A phenylalanine set between two glycines in a loop is the most distinctive residue of this site on a DUF1905 domain-containing protein from Actinomycetota. The binder is a nanobody, and both chains are numbered sequentially, not by an antibody scheme. Every structure and outcome here reflects how a prediction model sees the interface, and none comes from an experiment.

Target: MSAAFTFTATVWLWNGDSAWHFISLPEDVADEIEAITHGHTRGFGSVPVEVRSADVTWKTSIFPDRKSGTYLLPLKKQVRQDLGGCEEDSRVTVTVRIREM

Starting nanobody: QVQLQESGGGLVMTGGSLRLSCAVSGRTSDIFIMAWFRQAPGKEREFVSGMLVAFGSTYSADSVKDRFTISRDKTKNTVYLQMNSLKPEDTAVYYCAAQSNIGDSLDVKDEEFDYWGQGTQVTVSS

A model of the two together, with the target as the first chain:
Amino acid sequence: MSAAFTFTATVWLWNGDSAWHFISLPEDVADEIEAITHGHTRGFGSVPVEVRSADVTWKTSIFPDRKSGTYLLPLKKQVRQDLGGCEEDSRVTVTVRIREM
Amino acid sequence: QVQLQESGGGLVMTGGSLRLSCAVSGRTSDIFIMAWFRQAPGKEREFVSGMLVAFGSTYSADSVKDRFTISRDKTKNTVYLQMNSLKPEDTAVYYCAAQSNIGDSLDVKDEEFDYWGQGTQVTVSS
């Protein structure tokens, strides 16, 4: 699969004081990913992706969140440092490409 | 740091049930995944069941997904593995493990886990 999606999202923390930083995918992007990946997801219903922002590229997975109806994309510490910081409430623009399933 | 202590192992007859417990202490706010692994004599340690702590989502190996259920009591900082319909092939040392970093993929491989308990023996007899 080679579909790619570009969007801007706001960084949030799971419980306000956690080390877990996330962005949420827009609903329309989440719907397209669900349609593409139905029946082919990995553990926890996740979808493996490659993410690019500016000149930084990394691999991760996005996780479905039934409460919000979209996917969550984690921003790990090394990635946040490479991007020059992605604190809570920062806006980040990413291109997400679905990886081999 | 995080400390993990398993309990609840023992001898059980084929078809029986057993519930394992993993007491979690220390710096638990950074834990991303809790999981159970097992190692039978002469075999590699293998993934059994796991949970994304933040979301409550669970994932189990195909060999156990209809029989084993992972759960968590947040107030007691304890993770459980409910094992039903046990088979002799389930005989192993069961380990509780924790992953505190988000890895590059969702492969639930033992090298991705930072913290390990000492293990508890489960023996399933005919």

That phenylalanine, target F44, initially meets binder I33 from CDR1 and L52 and Y59 from CDR2. Binder F32 lies against target W20, F22 and F63, while in CDR3, D104 and D107 form salt bridges with target K76 and R42. Each round makes substitutions in the best nanobody so far, called the reference, and is compared with it.

Round 1 tries S29R/D104S, and predicted affinity is essentially unchanged. In CDR1, the arginine replaces a glancing contact with target S18 and W20 with a salt bridge to D17. In CDR3, the serine gives up the salt bridge to target K76 and the backbone pairing with T60. Gain and loss may cancel, and the starting design remains the reference.

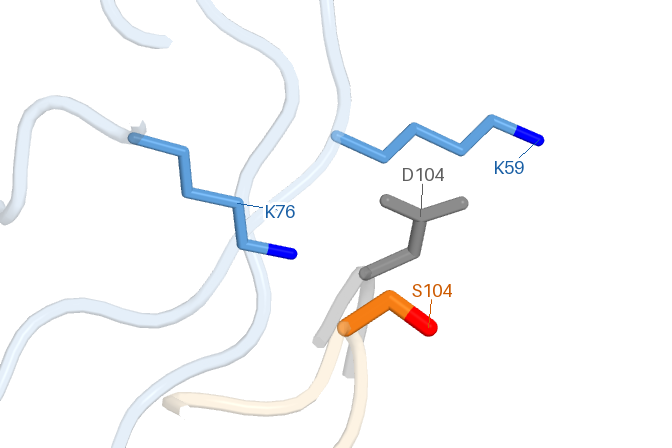
D104S near target K59 and K76, with the old side chain gray, the new one orange and target residues blue. Each close-up shows one of several predicted models, with close polar atoms joined by dashes; the text goes by what most predictions agree on, which may be fewer bonds.

With G50E/L52W/T58L, the round 2 design is less likely to bind, by the model. In the reference, binder L52 rests against target F44 and F63, while G50 and T58 only graze F44. The variant cannot be placed reliably, so crowding by the larger CDR2 side chains is only a guess. It is dropped.

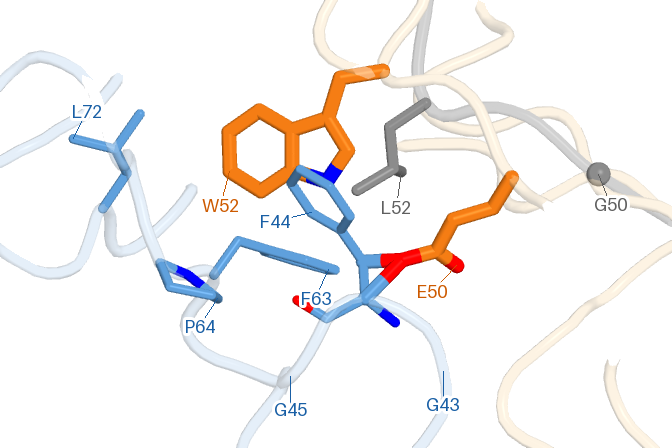
L52W and G50E among target G43, F44, G45 and F63.

G50P/L52V/G103D, in round 3, is predicted to be tolerated, leaving the reference as it is. Proline makes fuller contact with target F44 than glycine does, and valine retains leucine's partners, target F44 and F63. Binder D103 gains a salt bridge to target K76 as D104 loses its own, which suggests that the charge pair has simply moved.

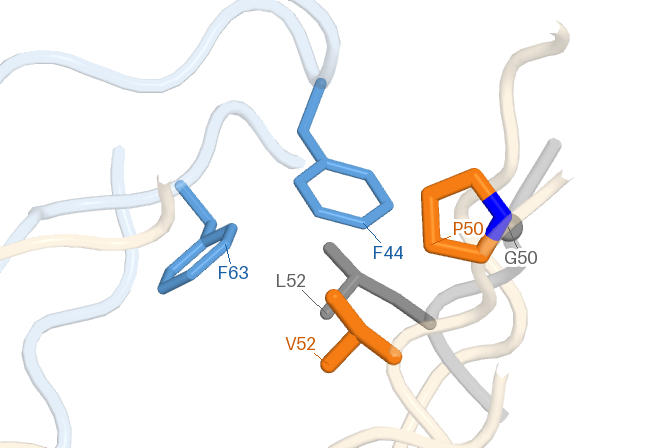
L52V and G50P beside target F44 and F63.

Round 4 introduces L52F/G103Y, and the modelled likelihood of binding stays about level. Phenylalanine meets target F44 and F63 just as leucine does. Tyrosine only brushes target K76, whose salt bridge with binder D104 disappears. Position 52 seems to accept several hydrophobic shapes, but neither substitution is kept.

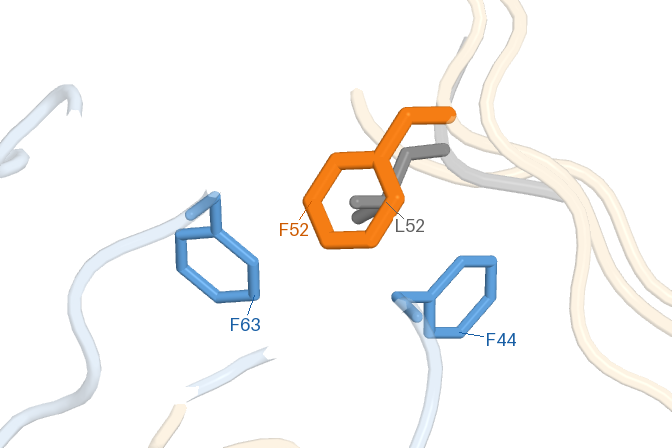
L52F next to target F44 and F63.

In round 5, I102V/L106M makes little difference to predicted affinity. Within CDR3, valine keeps the contact with target P74 and adds W20 and K76, while methionine holds target F63 and exchanges S46 for S61. These conservative changes rearrange the packing without an evident net benefit, and the reference stands.

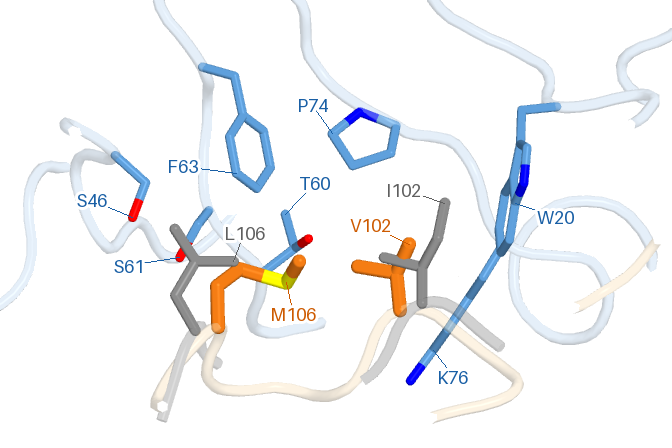
L106M and I102V with target W20, S46, S61, F63, P74 and K76.

Round 6 tests F32V/D107K, which is predicted to be damaging and is discarded. No dependable bound arrangement emerges, so only the old contacts offer clues. Valine probably covers less of target W20, F22 and F63 than phenylalanine does, and lysine puts a positive charge where aspartate paired with target R42. Either could be responsible.

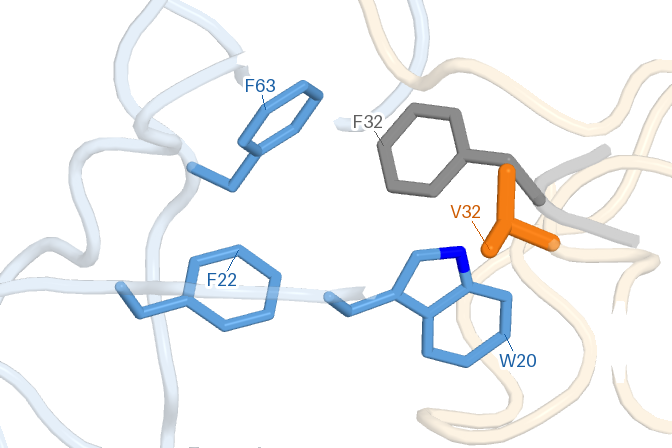
F32V, laid onto the earlier design's pose, with target W20, F22 and F63.

For L52K/A54V/L106W in round 7, predicted affinity decreases, and the reference is retained. The model does not settle on a complex. Lysine may be poorly suited to leucine's place against target F44 and F63, and tryptophan may be too bulky beside target S46 and F63. The effect of replacing binder A54, which contacts target W14, cannot be separated out.

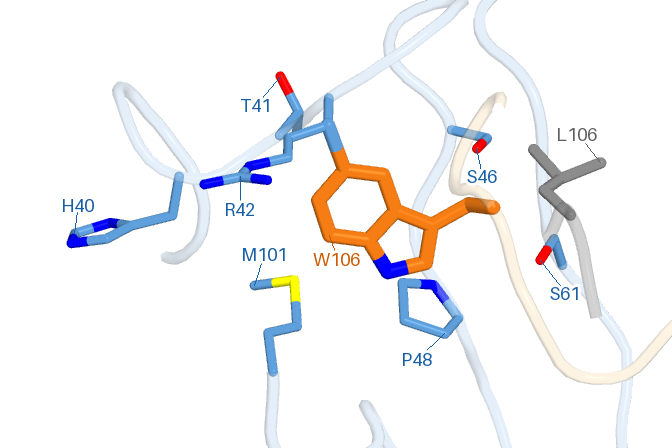
L106W with target residues including R42, S46, P48 and S61.

Round 8 makes A54V/F55R, and predicted affinity increases. Valine loses alanine's backbone hydrogen bond to target W14 but lies against both W14 and F22. Arginine leaves phenylalanine's partners, target F22, F63 and L72, to run along W12, W14 and K67 and form a salt bridge with D65. CDR2 plausibly benefits from adding a charge pair while keeping hydrophobic contact. This design becomes the reference.

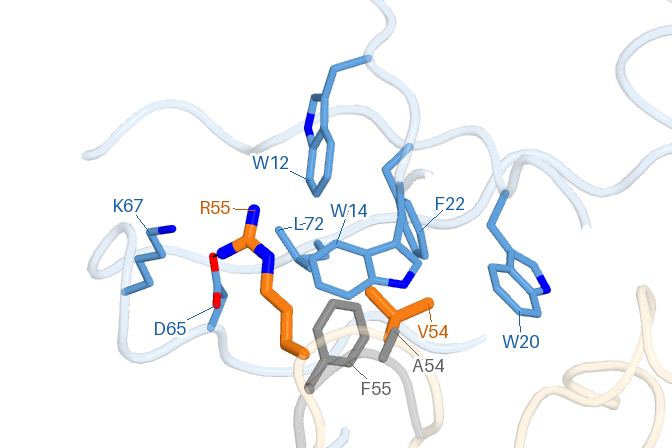
F55R and A54V with target W12, W14, F22, D65 and K67.

D104E/D107L, in round 9, is predicted to be advantageous and is carried forward. Glutamate preserves what aspartate does in the current reference, touching target K59 and making a backbone hydrogen bond to R99. Leucine replaces the salt bridge to target R42 with packing, perhaps along the arginine's aliphatic stem. Binder L106 also loses contact with target S46 and S61, so the contacts do not readily explain the gain.

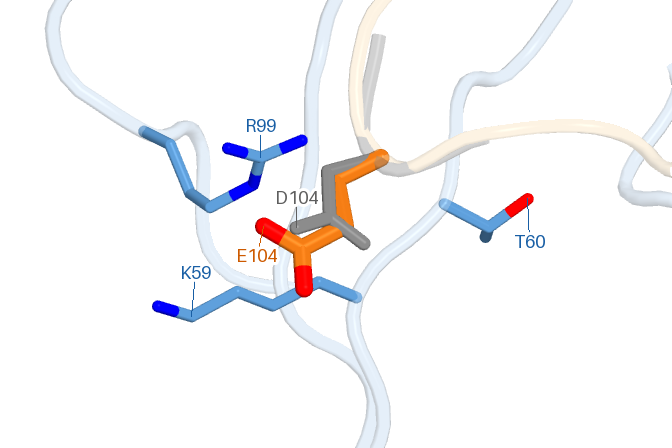
D104E near target K59, T60 and R99.

In round 10, R55V/L106F leaves the nanobody less likely to bind, by the model. Valine still touches target D65 but cannot pair with its charge. Phenylalanine keeps target F63 and adds S61, but loses F44 and the backbone hydrogen bond with G43, and binder L107 comes off target R42. Any of these losses could matter, and the pair is set aside.

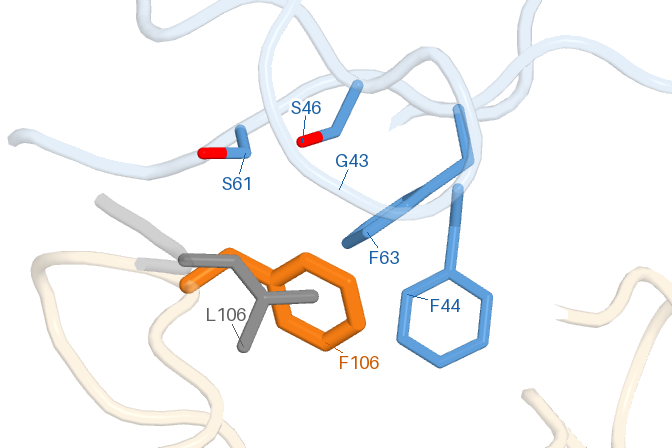
L106F with target G43, F44, S46, S61 and F63.

Round 11 pairs R55I/I102V, and predicted affinity falls. Isoleucine makes only faint contact, and the salt bridge to target D65 is gone, as is binder L106's backbone bond with target G43. Valine keeps target W20, P74 and the backbone bond to K76. Since I102V is tolerated alongside L106M in round 5, losing the arginine is the likelier cause. Neither is adopted.

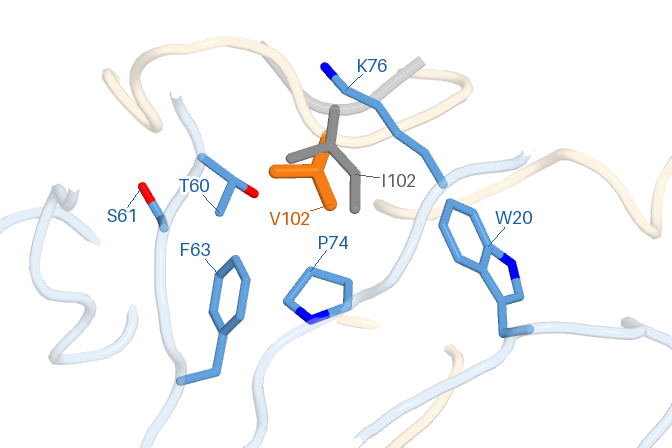
I102V among target W20, F63, P74 and K76.

With M51V/Y59T in round 12, predicted affinity decreases sharply, and the reference holds. Binder position 51 stays marginal to target F44, and threonine, like tyrosine, meets target G43 and F44. Binder L106 loses its backbone bond with target G43. The tyrosine ring may support this loop better, or methionine may help shape CDR2, but the contact changes look small for such a drop.

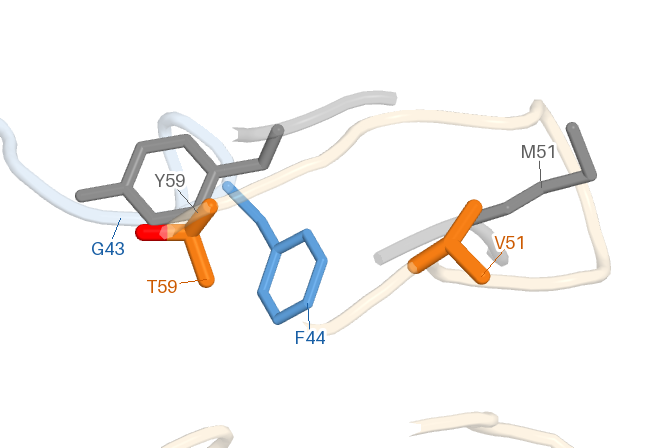
Y59T and M51V beside target G43 and F44.

Round 13 brings L52M/L106M, and the model finds binding more likely. Both methionines retain the leucines' contacts with target F44 and F63, and binder M106 now nestles against target G43 while keeping their backbone hydrogen bond. Flexible, unbranched side chains may fit this surface more closely. Both enter the reference, though neither earns the credit alone.

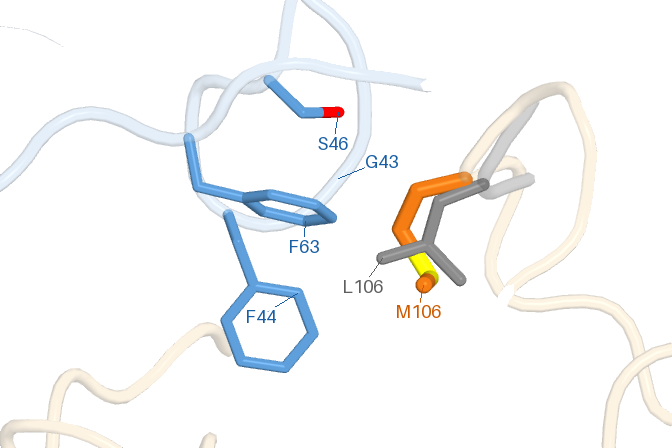
L106M with target G43, F44, S46 and F63.

F32W/G103P/L107D, in round 14, is predicted to be severely damaging and is not kept. Tryptophan retains target W20, F22 and F63 and adds P74, proline engages target S61 and F63, and aspartate restores the salt bridge to target R42. However, binder I102 and E104 lose backbone bonds to target K76 and S61, respectively, and E104 leaves target K59. The larger ring or the rigid proline may displace CDR3.

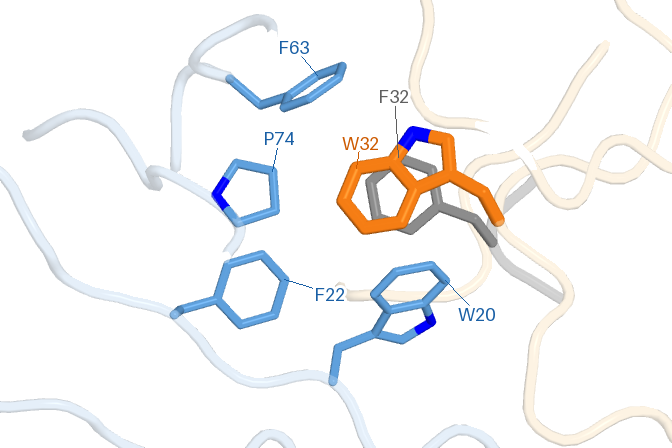
F32W against target W20, F22, F63 and P74.

Round 15 changes CDR1 through S29G/D30E/I33Y, making binding far less likely in the model. Glycine loses serine's backbone bond to target S18, and glutamate remains peripheral to target W20. Tyrosine still meets target F44, but its bulk may disturb that loop, since binder M106 separates from target G43 and binder S105 loses a hydrogen bond to target R42. The reference is unchanged.

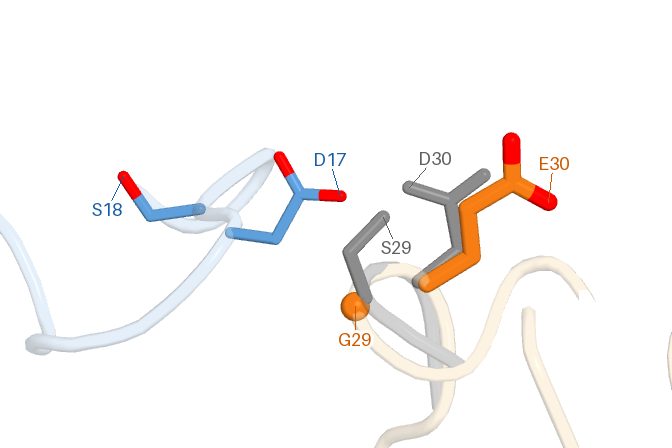
S29G and D30E near target D17 and S18.

In round 16, F32W/V108L lowers predicted affinity steeply and is rejected. Tryptophan has the same aromatic partners as phenylalanine, target W20, F22 and F63. Leucine keeps target F44 and picks up packing against G43, which binder M106 loses. These contacts hardly account for the result, although F32W is common to this large decline and that of round 14.

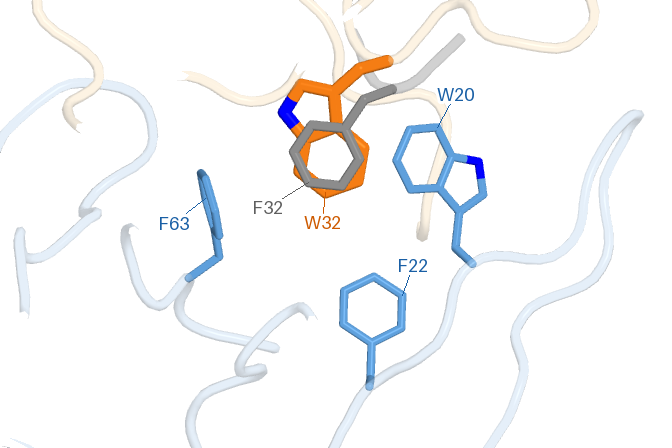
F32W with target W20, F22 and F63.

Round 17 combines I33V/S100T/V108L, and predicted affinity rises, giving a new reference. Valine stays against target F44, threonine remains at the fringe of target W20, and leucine again spans target G43 and F44. Elsewhere, binder S29 and V53 gain backbone hydrogen bonds to target A19 and W14, suggesting that CDR1 and CDR2 sit better. The presence of V108L here points to F32W as the likely problem in round 16.

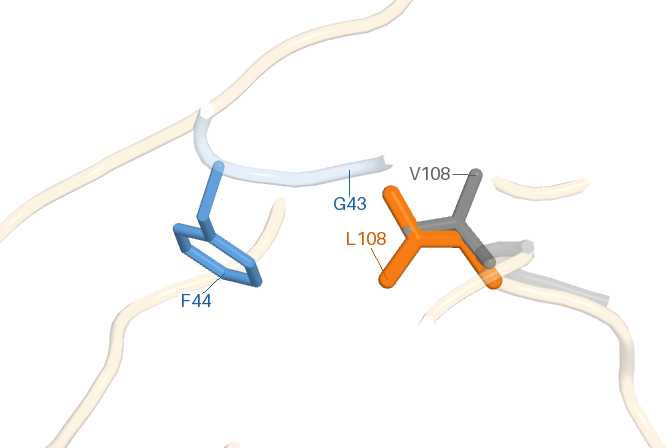
V108L beside target G43 and F44.

With S57Q/L107P, the round 18 design is much less likely to bind, by the model, and is dropped. Whereas serine only skims target F44, glutamine hydrogen-bonds to the backbone of target P64 and R66. Proline, however, gives up leucine's contact with target R42, and binder E104 and M106 lose their backbone bonds to target S61 and G43. Its constrained backbone may bend CDR3 out of register.

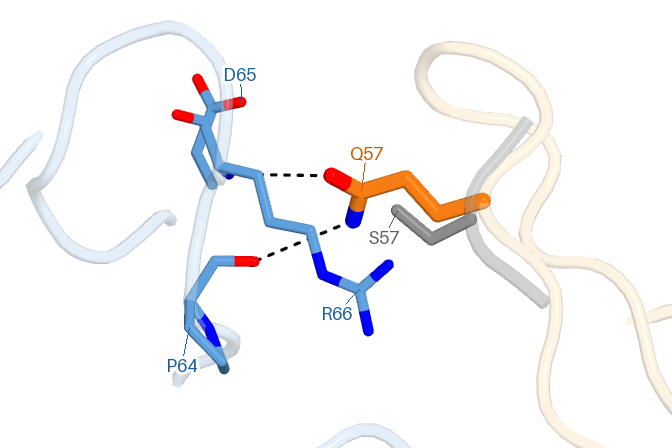
S57Q near target P64, D65 and R66.

Round 19 tries F32I/I102T, which is predicted to be highly damaging, so the reference stays. The variant's position on the target is too uncertain to interpret. Isoleucine removes the ring facing target W20, F22 and F63, and threonine puts a polar group where binder I102 meets target W20 and P74. Together they may undermine a shared hydrophobic patch.

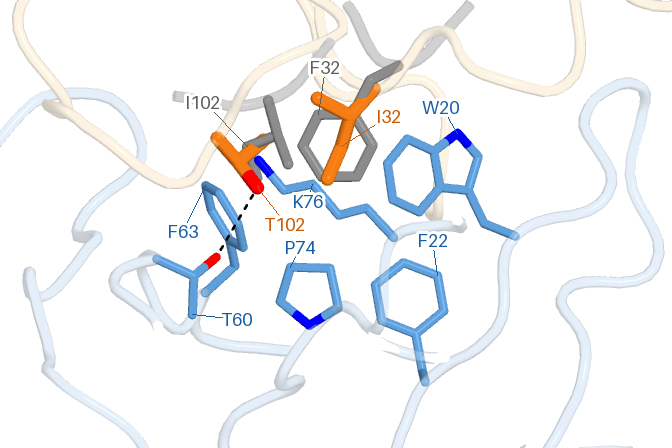
I102T and F32I with target W20, F22, F63 and P74.

The best design overall comes from round 17 and carries I33V/L52M/A54V/F55R/S100T/D104E/L106M/D107L/V108L. By the model, it is far more likely to bind than the starting nanobody, and its interface is predicted with confidence.

Final nanobody: QVQLQESGGGLVMTGGSLRLSCAVSGRTSDIFVMAWFRQAPGKEREFVSGMMVVRGSTYSADSVKDRFTISRDKTKNTVYLQMNSLKPEDTAVYYCAAQTNIGESMLLKDEEFDYWGQGTQVTVSS

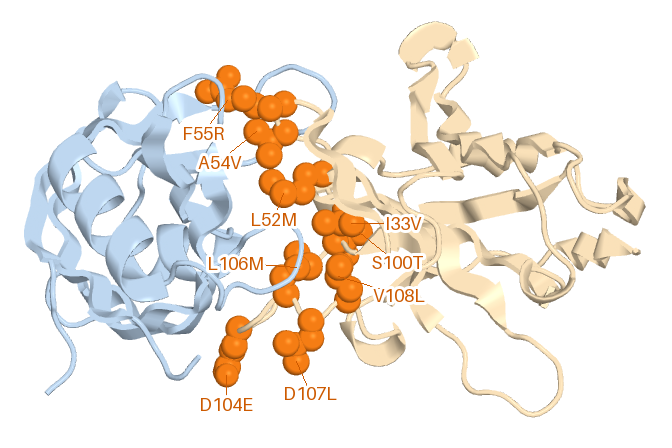
The whole final complex, with the target pale blue, the binder pale orange and side chains that differ from the start as orange spheres.

Against this target, the predictions favor hydrophobic coverage of two neighboring surfaces. The patch formed by target W20, F22, F63 and P74 suits phenylalanine at binder position 32, supported by an aliphatic residue at 102. The target's R42 to F44 loop suits a collar of binder V33, M52, Y59, M106, L107 and L108, with M106 also pairing its backbone with target G43. Around these, the favored design has a small hydrophobe at 54 against target W14, arginine at 55 opposite target D65, and glutamate at 104 beside target K59.

The features to avoid are inferred from combined substitutions. Every variant that replaces binder F32 or R55 is predicted to be worse, as are those carrying lysine or tryptophan at 52, an aromatic residue at 33 or 106, or M51V/Y59T. Prolines at 103 and 107 accompany lost CDR3 backbone hydrogen bonds and large predicted declines. A new salt bridge does not guarantee a gain, and the predictions generally prefer well-sized hydrophobic side chains that leave those backbone bonds intact.